Tuning a minibinder against a TerB family protein

A tryptophan sits in a loop of our target, the TerB family tellurite resistance protein from Capnocytophaga. It shares the binding site with a run of acidic side chains, a helix-borne phenylalanine and an isoleucine on another loop. Facing them is a minibinder of 80 residues.

The target sequence, which may be just one domain: MMTDRKQLLLDLILLRGKTQDIKKELSKYSWDSVSPIVKIDTQSMIFVLTKYIKGEISTDELEEWANLVECRDDIEIPSLIQEFIFELANPEINGDITKKKVNDYVKALECENI

The starting binder: NEEVERRVEEIAKDKDKKEAKKRMKELSVEVFLSLYRRASSSSSSSSSLSPESLVKRASPEAIEKFREKMKPVKRKILNQ

This is the structural model for those sequences.
């Protein structure tokens, strides 16, 4: 079964599979795009943050995910999500990623969405 | 500038992914501080601030420029 670019981007956004595998598949496509192909929404963001809170992904994996999403121009990122992704992608600037910090993001996103 | 570009090339050539990530993080802090000080206009009056304090005080424009400047570096590291 061939997995196309859009499906790979959706798999990245939801972390459906190992980051290394998704990254390898995406490497045959450009990072740049004239217009976004997919959009990350509040529910997708919460889904991934919850994986971290449950211990299903490590701090390093969450940081790498945030960097992958932030660096791709084919993913549209709403302003609030962009702020949180920036913070997760750059812990050397924004402070260490912790379960408390990620829980705070989830709460903020839940307030915005409903 | 040319120093940043030279460091980017050194980072991209590092076969040790863990060391490359460490060097990239060191570079990102320096780039952020440079852009923050230019955007905040009165840089010398700000003493040592925590990274979280600097982010809260940084303009959206400075953050955007930081992201755009670091994007090619991060793409090189992530492709490894």
């Amino acid at each position: 079964m061939m997995t196309d670019r859009k499906q790979l981007l959706l798999d990245l956004i939801l972390l459906r599979g190992k980051t290394q595998d998704i990254k390898k598949e995406l490497s045959k496509y450009s990072w740049d795009s004239v217009s976004p192909i997919v959009k990350i929404d509040t529910q997708s963001m919460i889904f991934v943050l919850t994986k971290y809170i449950k211990g299903e992904i490590s701090t390093d994996e969450l940081e790498e995910w945030a960097n992958l999403v932030e660096c791709r121009d084919d993913i549209e990122i709403p302003s609030l999500i962009q702020e949180f992704i920036f913070e997760l992608a750059n812990p050397e600037i924004n402070g260490d990623i912790t379960k408390k910090k990620v829980n705070d993001y989830v709460k903020a996103l839940e307030c915005e969405n409903i | 500038n040319e120093e940043v570009e030279r460091r980017v090339e050194e980072i991209a050539k590092d076969k040790d992914k863990k060391e490359a990530k460490k060097r990239m993080k060191e570079l990102s802090v320096e780039v952020f501080l440079s852009l923050y000080r230019r955007a905040s206009s009165s840089s010398s009056s700000s003493s040592s601030l925590s990274p979280e304090s600097l982010v809260k005080r940084a303009s959206p424009e400075a953050i955007e420029k930081f992201r755009e400047k670091m994007k090619p570096v991060k793409r090189k590291i992530l492709n490894q």

All structures and outcomes here are computed, not measured, and reflect how a structure prediction model rates each variant's interface.

At the outset, binder helix 2 meets the target's Asp60, Glu63, Glu92 and Ile93. Helix 4 covers the target loop from Ile93 to Gly95, and helix 5 runs from target Phe86 to that tryptophan, Trp31. Each mutant is made from, and compared with, the best design so far, which we will call the template.

We begin with E52P+A62V, and the modelled interaction gets stronger. In helix 4, Pro52 keeps the glutamate's contacts with target Asn94 and Gly95 and adds Ile93, so a compact nonpolar ring may suit this loop. Binder position 62, in helix 5, has no steady target contact before or after. We cannot separate the two effects, and both mutations go into the template.

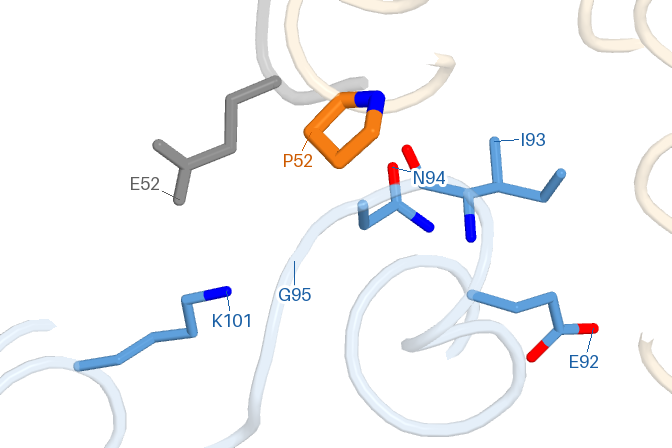
E52P beside target Glu92, Ile93, Asn94 and Gly95, with the old side chain gray, the new one orange and target residues blue. The close-ups each come from a single predicted structure, whose polar contacts are dashed; a bond that most other predictions lack is treated as absent in the text.

Next comes N79S, which ranks higher. This position, near the end of helix 5, only grazes target Trp31 as either asparagine or serine, so the contacts do not explain the gain. Ser79 is carried forward.

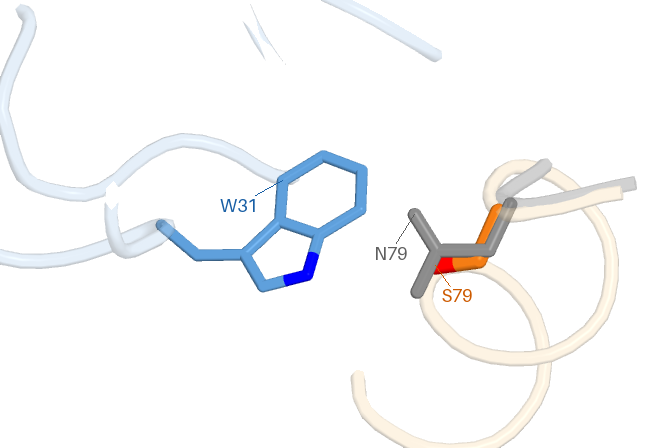
N79S next to target Trp31.

With V29H+L78E, the modelled interface deteriorates. In helix 2, Val29 rests against target Glu92, whereas histidine merely brushes Ile93. In helix 5, Leu78 nestles among target Trp31, Asn67, Leu68 and Cys71, its backbone hydrogen-bonded to Lys23. Glutamate forms a salt bridge with that lysine but gives up Asn67 and Cys71. A charge may be a poor fit for this largely nonpolar patch, though either mutation could be responsible. The template stays.

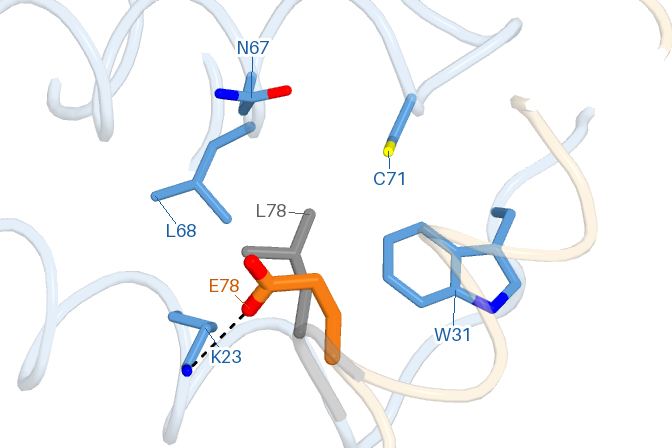
L78E among target Lys23, Trp31, Asn67, Leu68 and Cys71.

The mutant V29A+R67P is less likely to bind, by the model. Ala29 hardly reaches the target. In helix 5, Arg67 pairs with target Glu70 and lies against Gln82 and Phe86, and proline retains only Phe86. Binder Ile63 also loses its contact with that ring. Proline lacks a backbone amide hydrogen, so it may disturb the helix as well as shorten the reach. Neither mutation is kept.

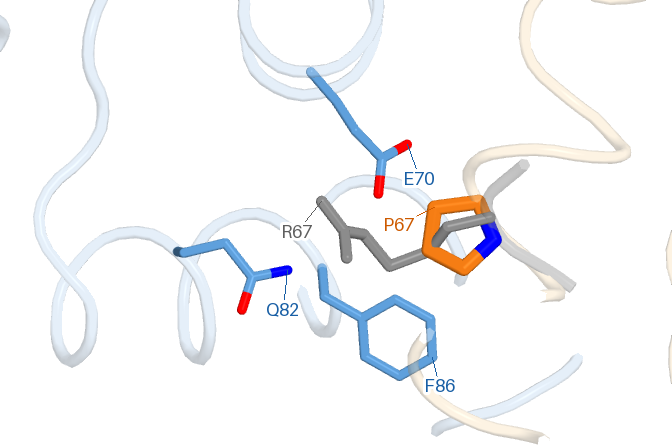
R67P facing target Glu70, Gln82 and Phe86.

Now take S41G+S53E+V55L+F66Y, which is expected to enhance affinity. In helix 4, Val55 touches only target Ile93, while the longer leucine spans Phe86, Ile93 and Asn94. In helix 5, Tyr66 keeps an aromatic ring against target Phe86 and Ile93 and makes a hydrogen bond to Asn90. Binder positions 41, in a loop, and 53, in helix 4, have no lasting target contact either way. Fuller nonpolar coverage is a plausible explanation, but this mutant isolates no single cause. All four mutations join the template.

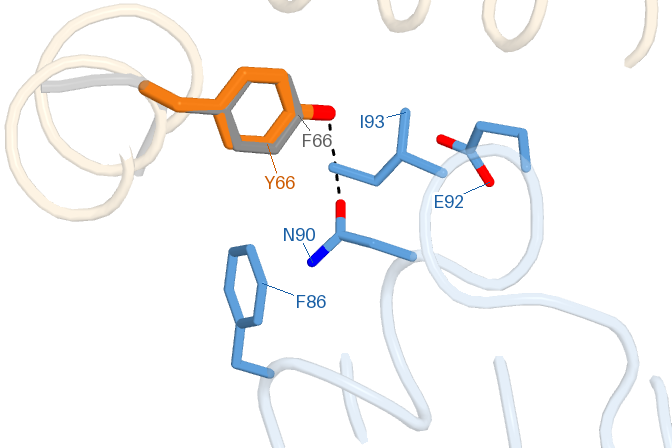
F66Y with target Phe86, Asn90, Glu92 and Ile93.

For K21R+K25L+K71A+L78Y, the modelled interaction gets much weaker. In helix 2, Arg21 preserves the salt bridges to target Asp60 and Glu63, but Leu25 loses the one to Glu63. In helix 5, Ala71 loses the bridge to target Asp73. Tyr78 hydrogen-bonds to target Asn67 and reaches Glu64, leaving Trp31, Cys71 and Lys23 behind. Lost charge pairing and a displaced side chain at binder position 78 may both contribute. We keep the template.

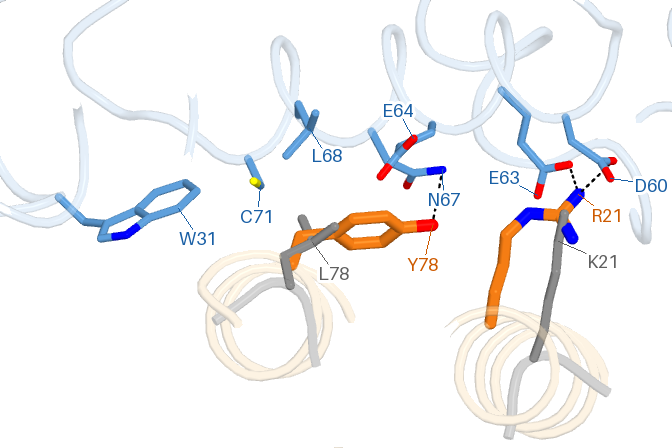
L78Y and K21R with target Trp31, Asp60, Glu63, Glu64, Asn67, Leu68 and Cys71.

S28M+R67L ranks lower. Ser28, in helix 2, hydrogen-bonds to target Glu92, and methionine instead lies against Asn90. In this template Arg67 hydrogen-bonds to target Gln82 and touches Phe86, and leucine holds on to Phe86 alone. Both mutations trade a polar interaction for nonpolar contact, apparently a poor exchange overall, and both are dropped.

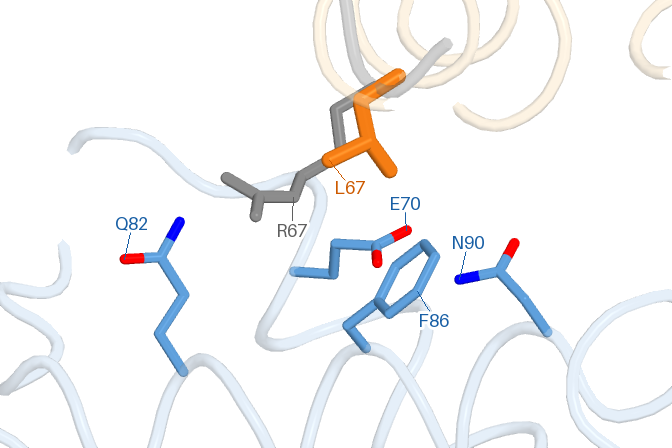
R67L near target Glu70, Gln82, Phe86 and Asn90.

On its own, K25N leaves the predicted binding about the same. Asparagine still touches target Glu92 but has no salt bridge to Glu63. The bridges from binder Lys21 to target Asp60 and from binder Lys74 to target Glu70 also disappear. These charge pairs therefore seem dispensable here, perhaps because water competes for them. The template retains Lys25.

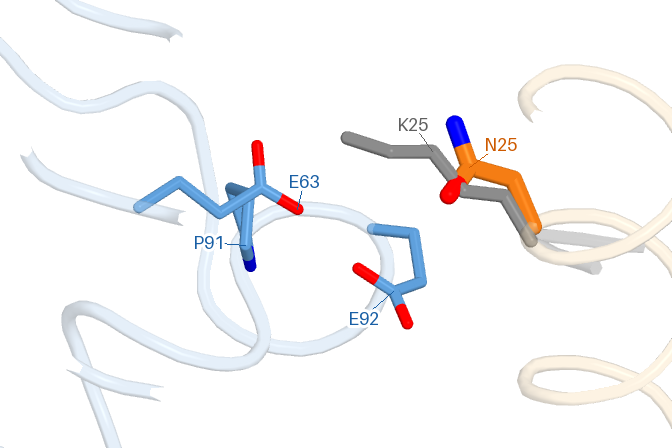
K25N beside target Glu63, Pro91 and Glu92.

With K74R+R75Y, both in helix 5, the modelled interface deteriorates sharply. Arg74 keeps the lysine's polar links to target Asn67, Asn90 and Glu70, though it no longer touches Cys71. Arg75 changes more. It lies against target Trp31 and Cys71, bridges to Asp32 and Asp73, and hydrogen-bonds to the Cys71 backbone, while tyrosine keeps only Trp31. Binder Lys21 loses its salt bridges too. Removing a positive charge from between the aspartates is the likelier cause, although it is not tested alone. The pair is set aside.

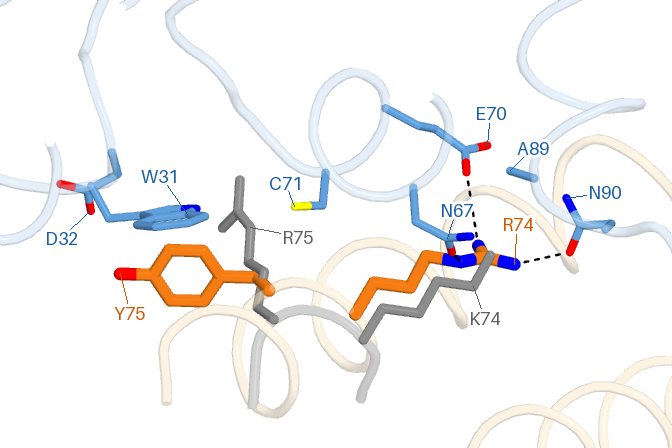
K74R and R75Y with target Trp31, Asp32, Asn67, Glu70, Cys71 and Asn90.

F32Y, in helix 2, is expected to reduce affinity. Either ring meets target Ile93, but binder Ser28 loses its hydrogen bond to target Glu92, and binder Pro52 slips off target Gly95. The added hydroxyl finds no target partner and may unsettle the fit around this loop. Phe32 stays.

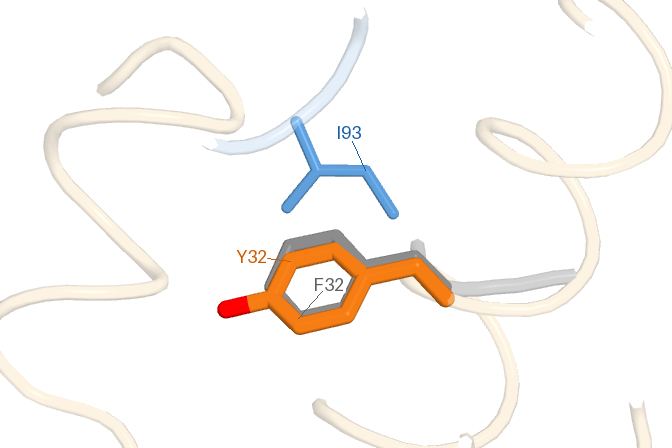
F32Y against target Ile93.

The mutant K25Y+V29F+Y66S+R67F ranks far lower. Tyr25 exchanges the bridge to target Glu63 for a hydrogen bond to Asn90. Phe29 and Ser66 make no steady target contact, and Phe67 lies against target Phe86 and Ile93 while abandoning Gln82. The whole binder shifts, forming new salt bridges through its Lys18 and Lys21. Losing the ring at binder position 66 may remove an anchor, but with the pose changed we cannot assign blame. None of these is retained.

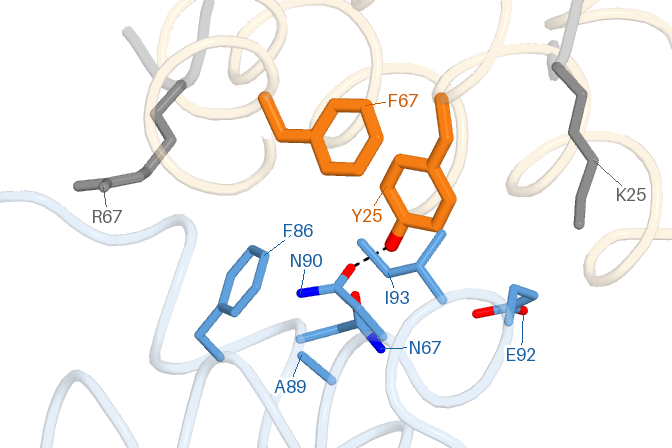
K25Y and R67F near target Phe86, Asn90, Glu92 and Ile93, with the old binder laid onto the new pose.

K74L+L78F makes the design much less likely to bind, by the model. Leu74 still touches target Asn67 and Cys71, but cannot reproduce the lysine's hydrogen bonds to Asn67 and Asn90 or its bridge to Glu70. Phe78 keeps the same target neighbours as leucine, without the backbone hydrogen bond to Lys23. The missing hydrogen bonds, the bulkier ring or both could account for the drop. The template is unchanged.

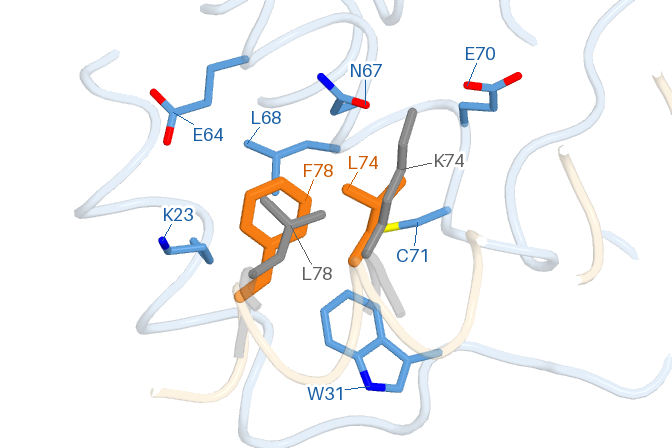
L78F and K74L among target Lys23, Trp31, Asn67, Leu68, Glu70 and Cys71.

Turning to P51Y in helix 4, the modelled interaction gets weaker. Proline sits against target Ile93, whereas tyrosine only skims Glu92. Binder Pro52 also lets go of target Ile93 and Gly95, and binder Leu55 of target Phe86. The large ring probably keeps this helix from seating closely, and we stay with Pro51.

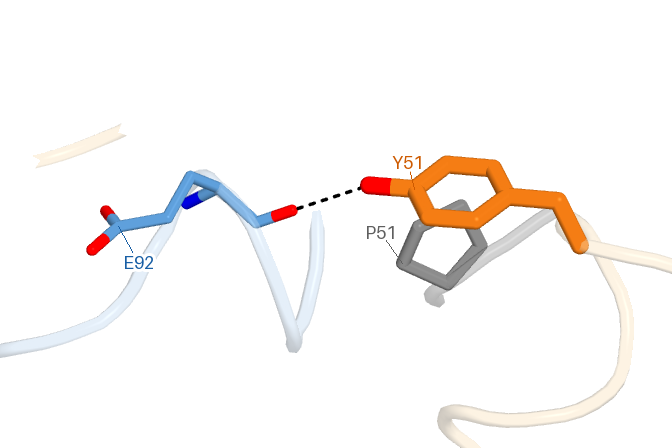
P51Y near target Glu92, with the old binder laid onto the new pose.

The reversion Y66F ranks about level with the template. Phenylalanine covers target Phe86 and Ile93 and touches Asn90 without hydrogen-bonding to it. The hydroxyl thus seems to add little, which suggests the earlier gain owed more to the mutations that accompanied F66Y. Tyr66 remains.

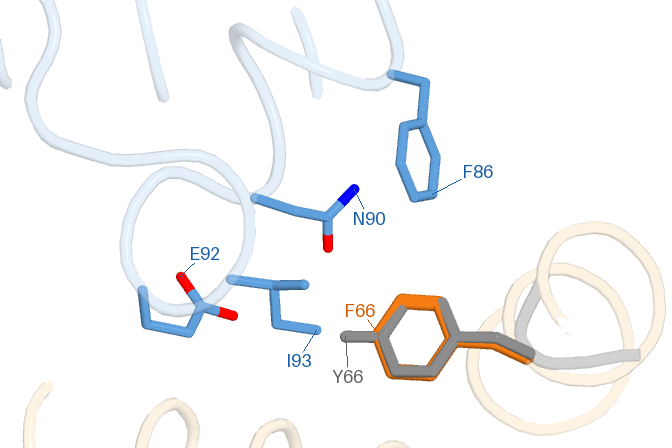
Y66F with target Phe86, Asn90, Glu92 and Ile93.

L55P is expected to reduce affinity greatly. Proline still meets target Ile93 and Asn94 but falls short of Phe86, and binder Pro52 comes away from target Ile93 and Asn94. The earlier valine did not reach Phe86 either, so distortion of helix 4 may add to the cost of a shorter side chain. Leu55 is retained.

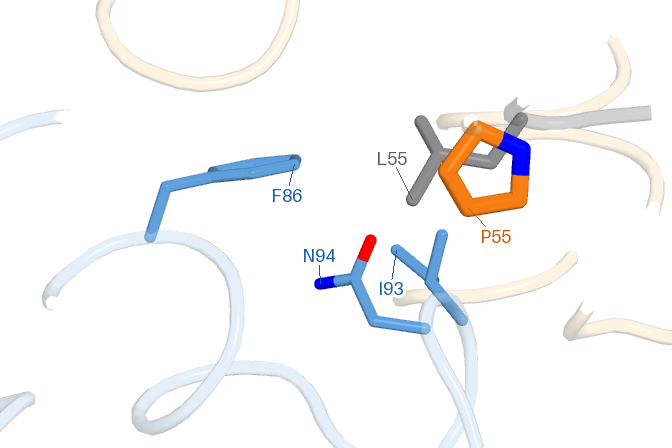
L55P beside target Phe86, Ile93 and Asn94.

With K25R+P52W, the design ranks lower. Arg25 reproduces the lysine's contacts with target Glu63 and Glu92. Trp52 gains a backbone-to-backbone hydrogen bond with target Ile93 and still touches Asn94, but loses the proline's snug fit against Ile93 and Gly95. That points to the tryptophan without proving it responsible. Neither mutation is adopted.

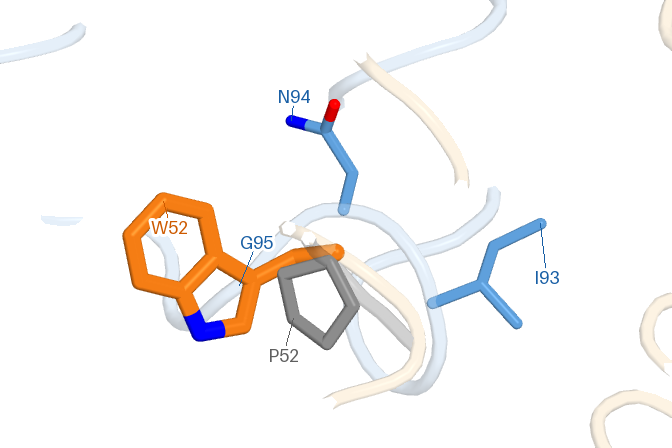
P52W against target Ile93, Asn94 and Gly95.

The best design overall is therefore the template carrying S41G+E52P+S53E+V55L+A62V+F66Y+N79S. It ranks far higher than the start, and its interface is predicted with confidence.

Its sequence: NEEVERRVEEIAKDKDKKEAKKRMKELSVEVFLSLYRRASGSSSSSSSLSPPELLKRASPEVIEKYREKMKPVKRKILSQ

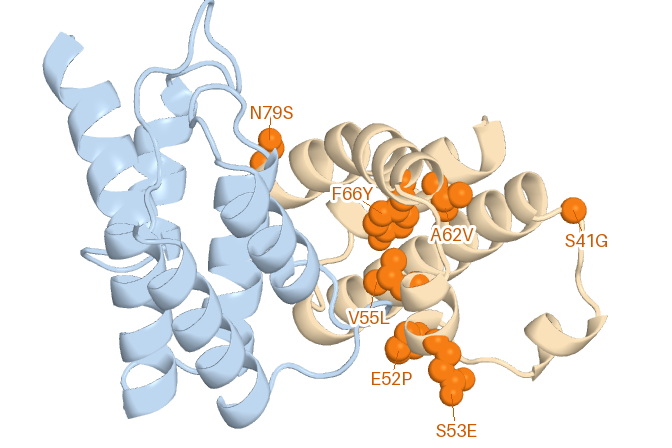
The final complex, with the target pale blue, the binder pale orange and the side chains that differ from the start as orange spheres.

So what does this target want? Around its Phe86 and Ile93, the predictions favor close nonpolar coverage from the binder: prolines at 51 and 52, leucine at 55, phenylalanine at 32, and either phenylalanine or tyrosine at 66. Beside target Glu92 they favor the binder's small Ser28 and Val29.

Along binder helix 5, they favor long, positively charged side chains that also donate hydrogen bonds: Arg67 toward target Gln82, Lys74 toward target Asn67 and Asn90, and Arg75 toward target Asp32 and Asp73. Binder Leu78 supplies an aliphatic fit beside target Trp31. The preferences along this stretch and at binder positions 28 and 29 rest on combined mutations, so each is less certain individually. Binder Lys21 and Lys25 complement the target's acidic surface, though the charge at 25 appears optional.

In the binder, the predictions argue against proline at 55 or 67, bulky rings at 51 or 52, a hydroxyl on the ring at 32, charged or aromatic replacements at 78, and giving up the polar reach of 67, 74 or 75 for hydrophobic contact alone.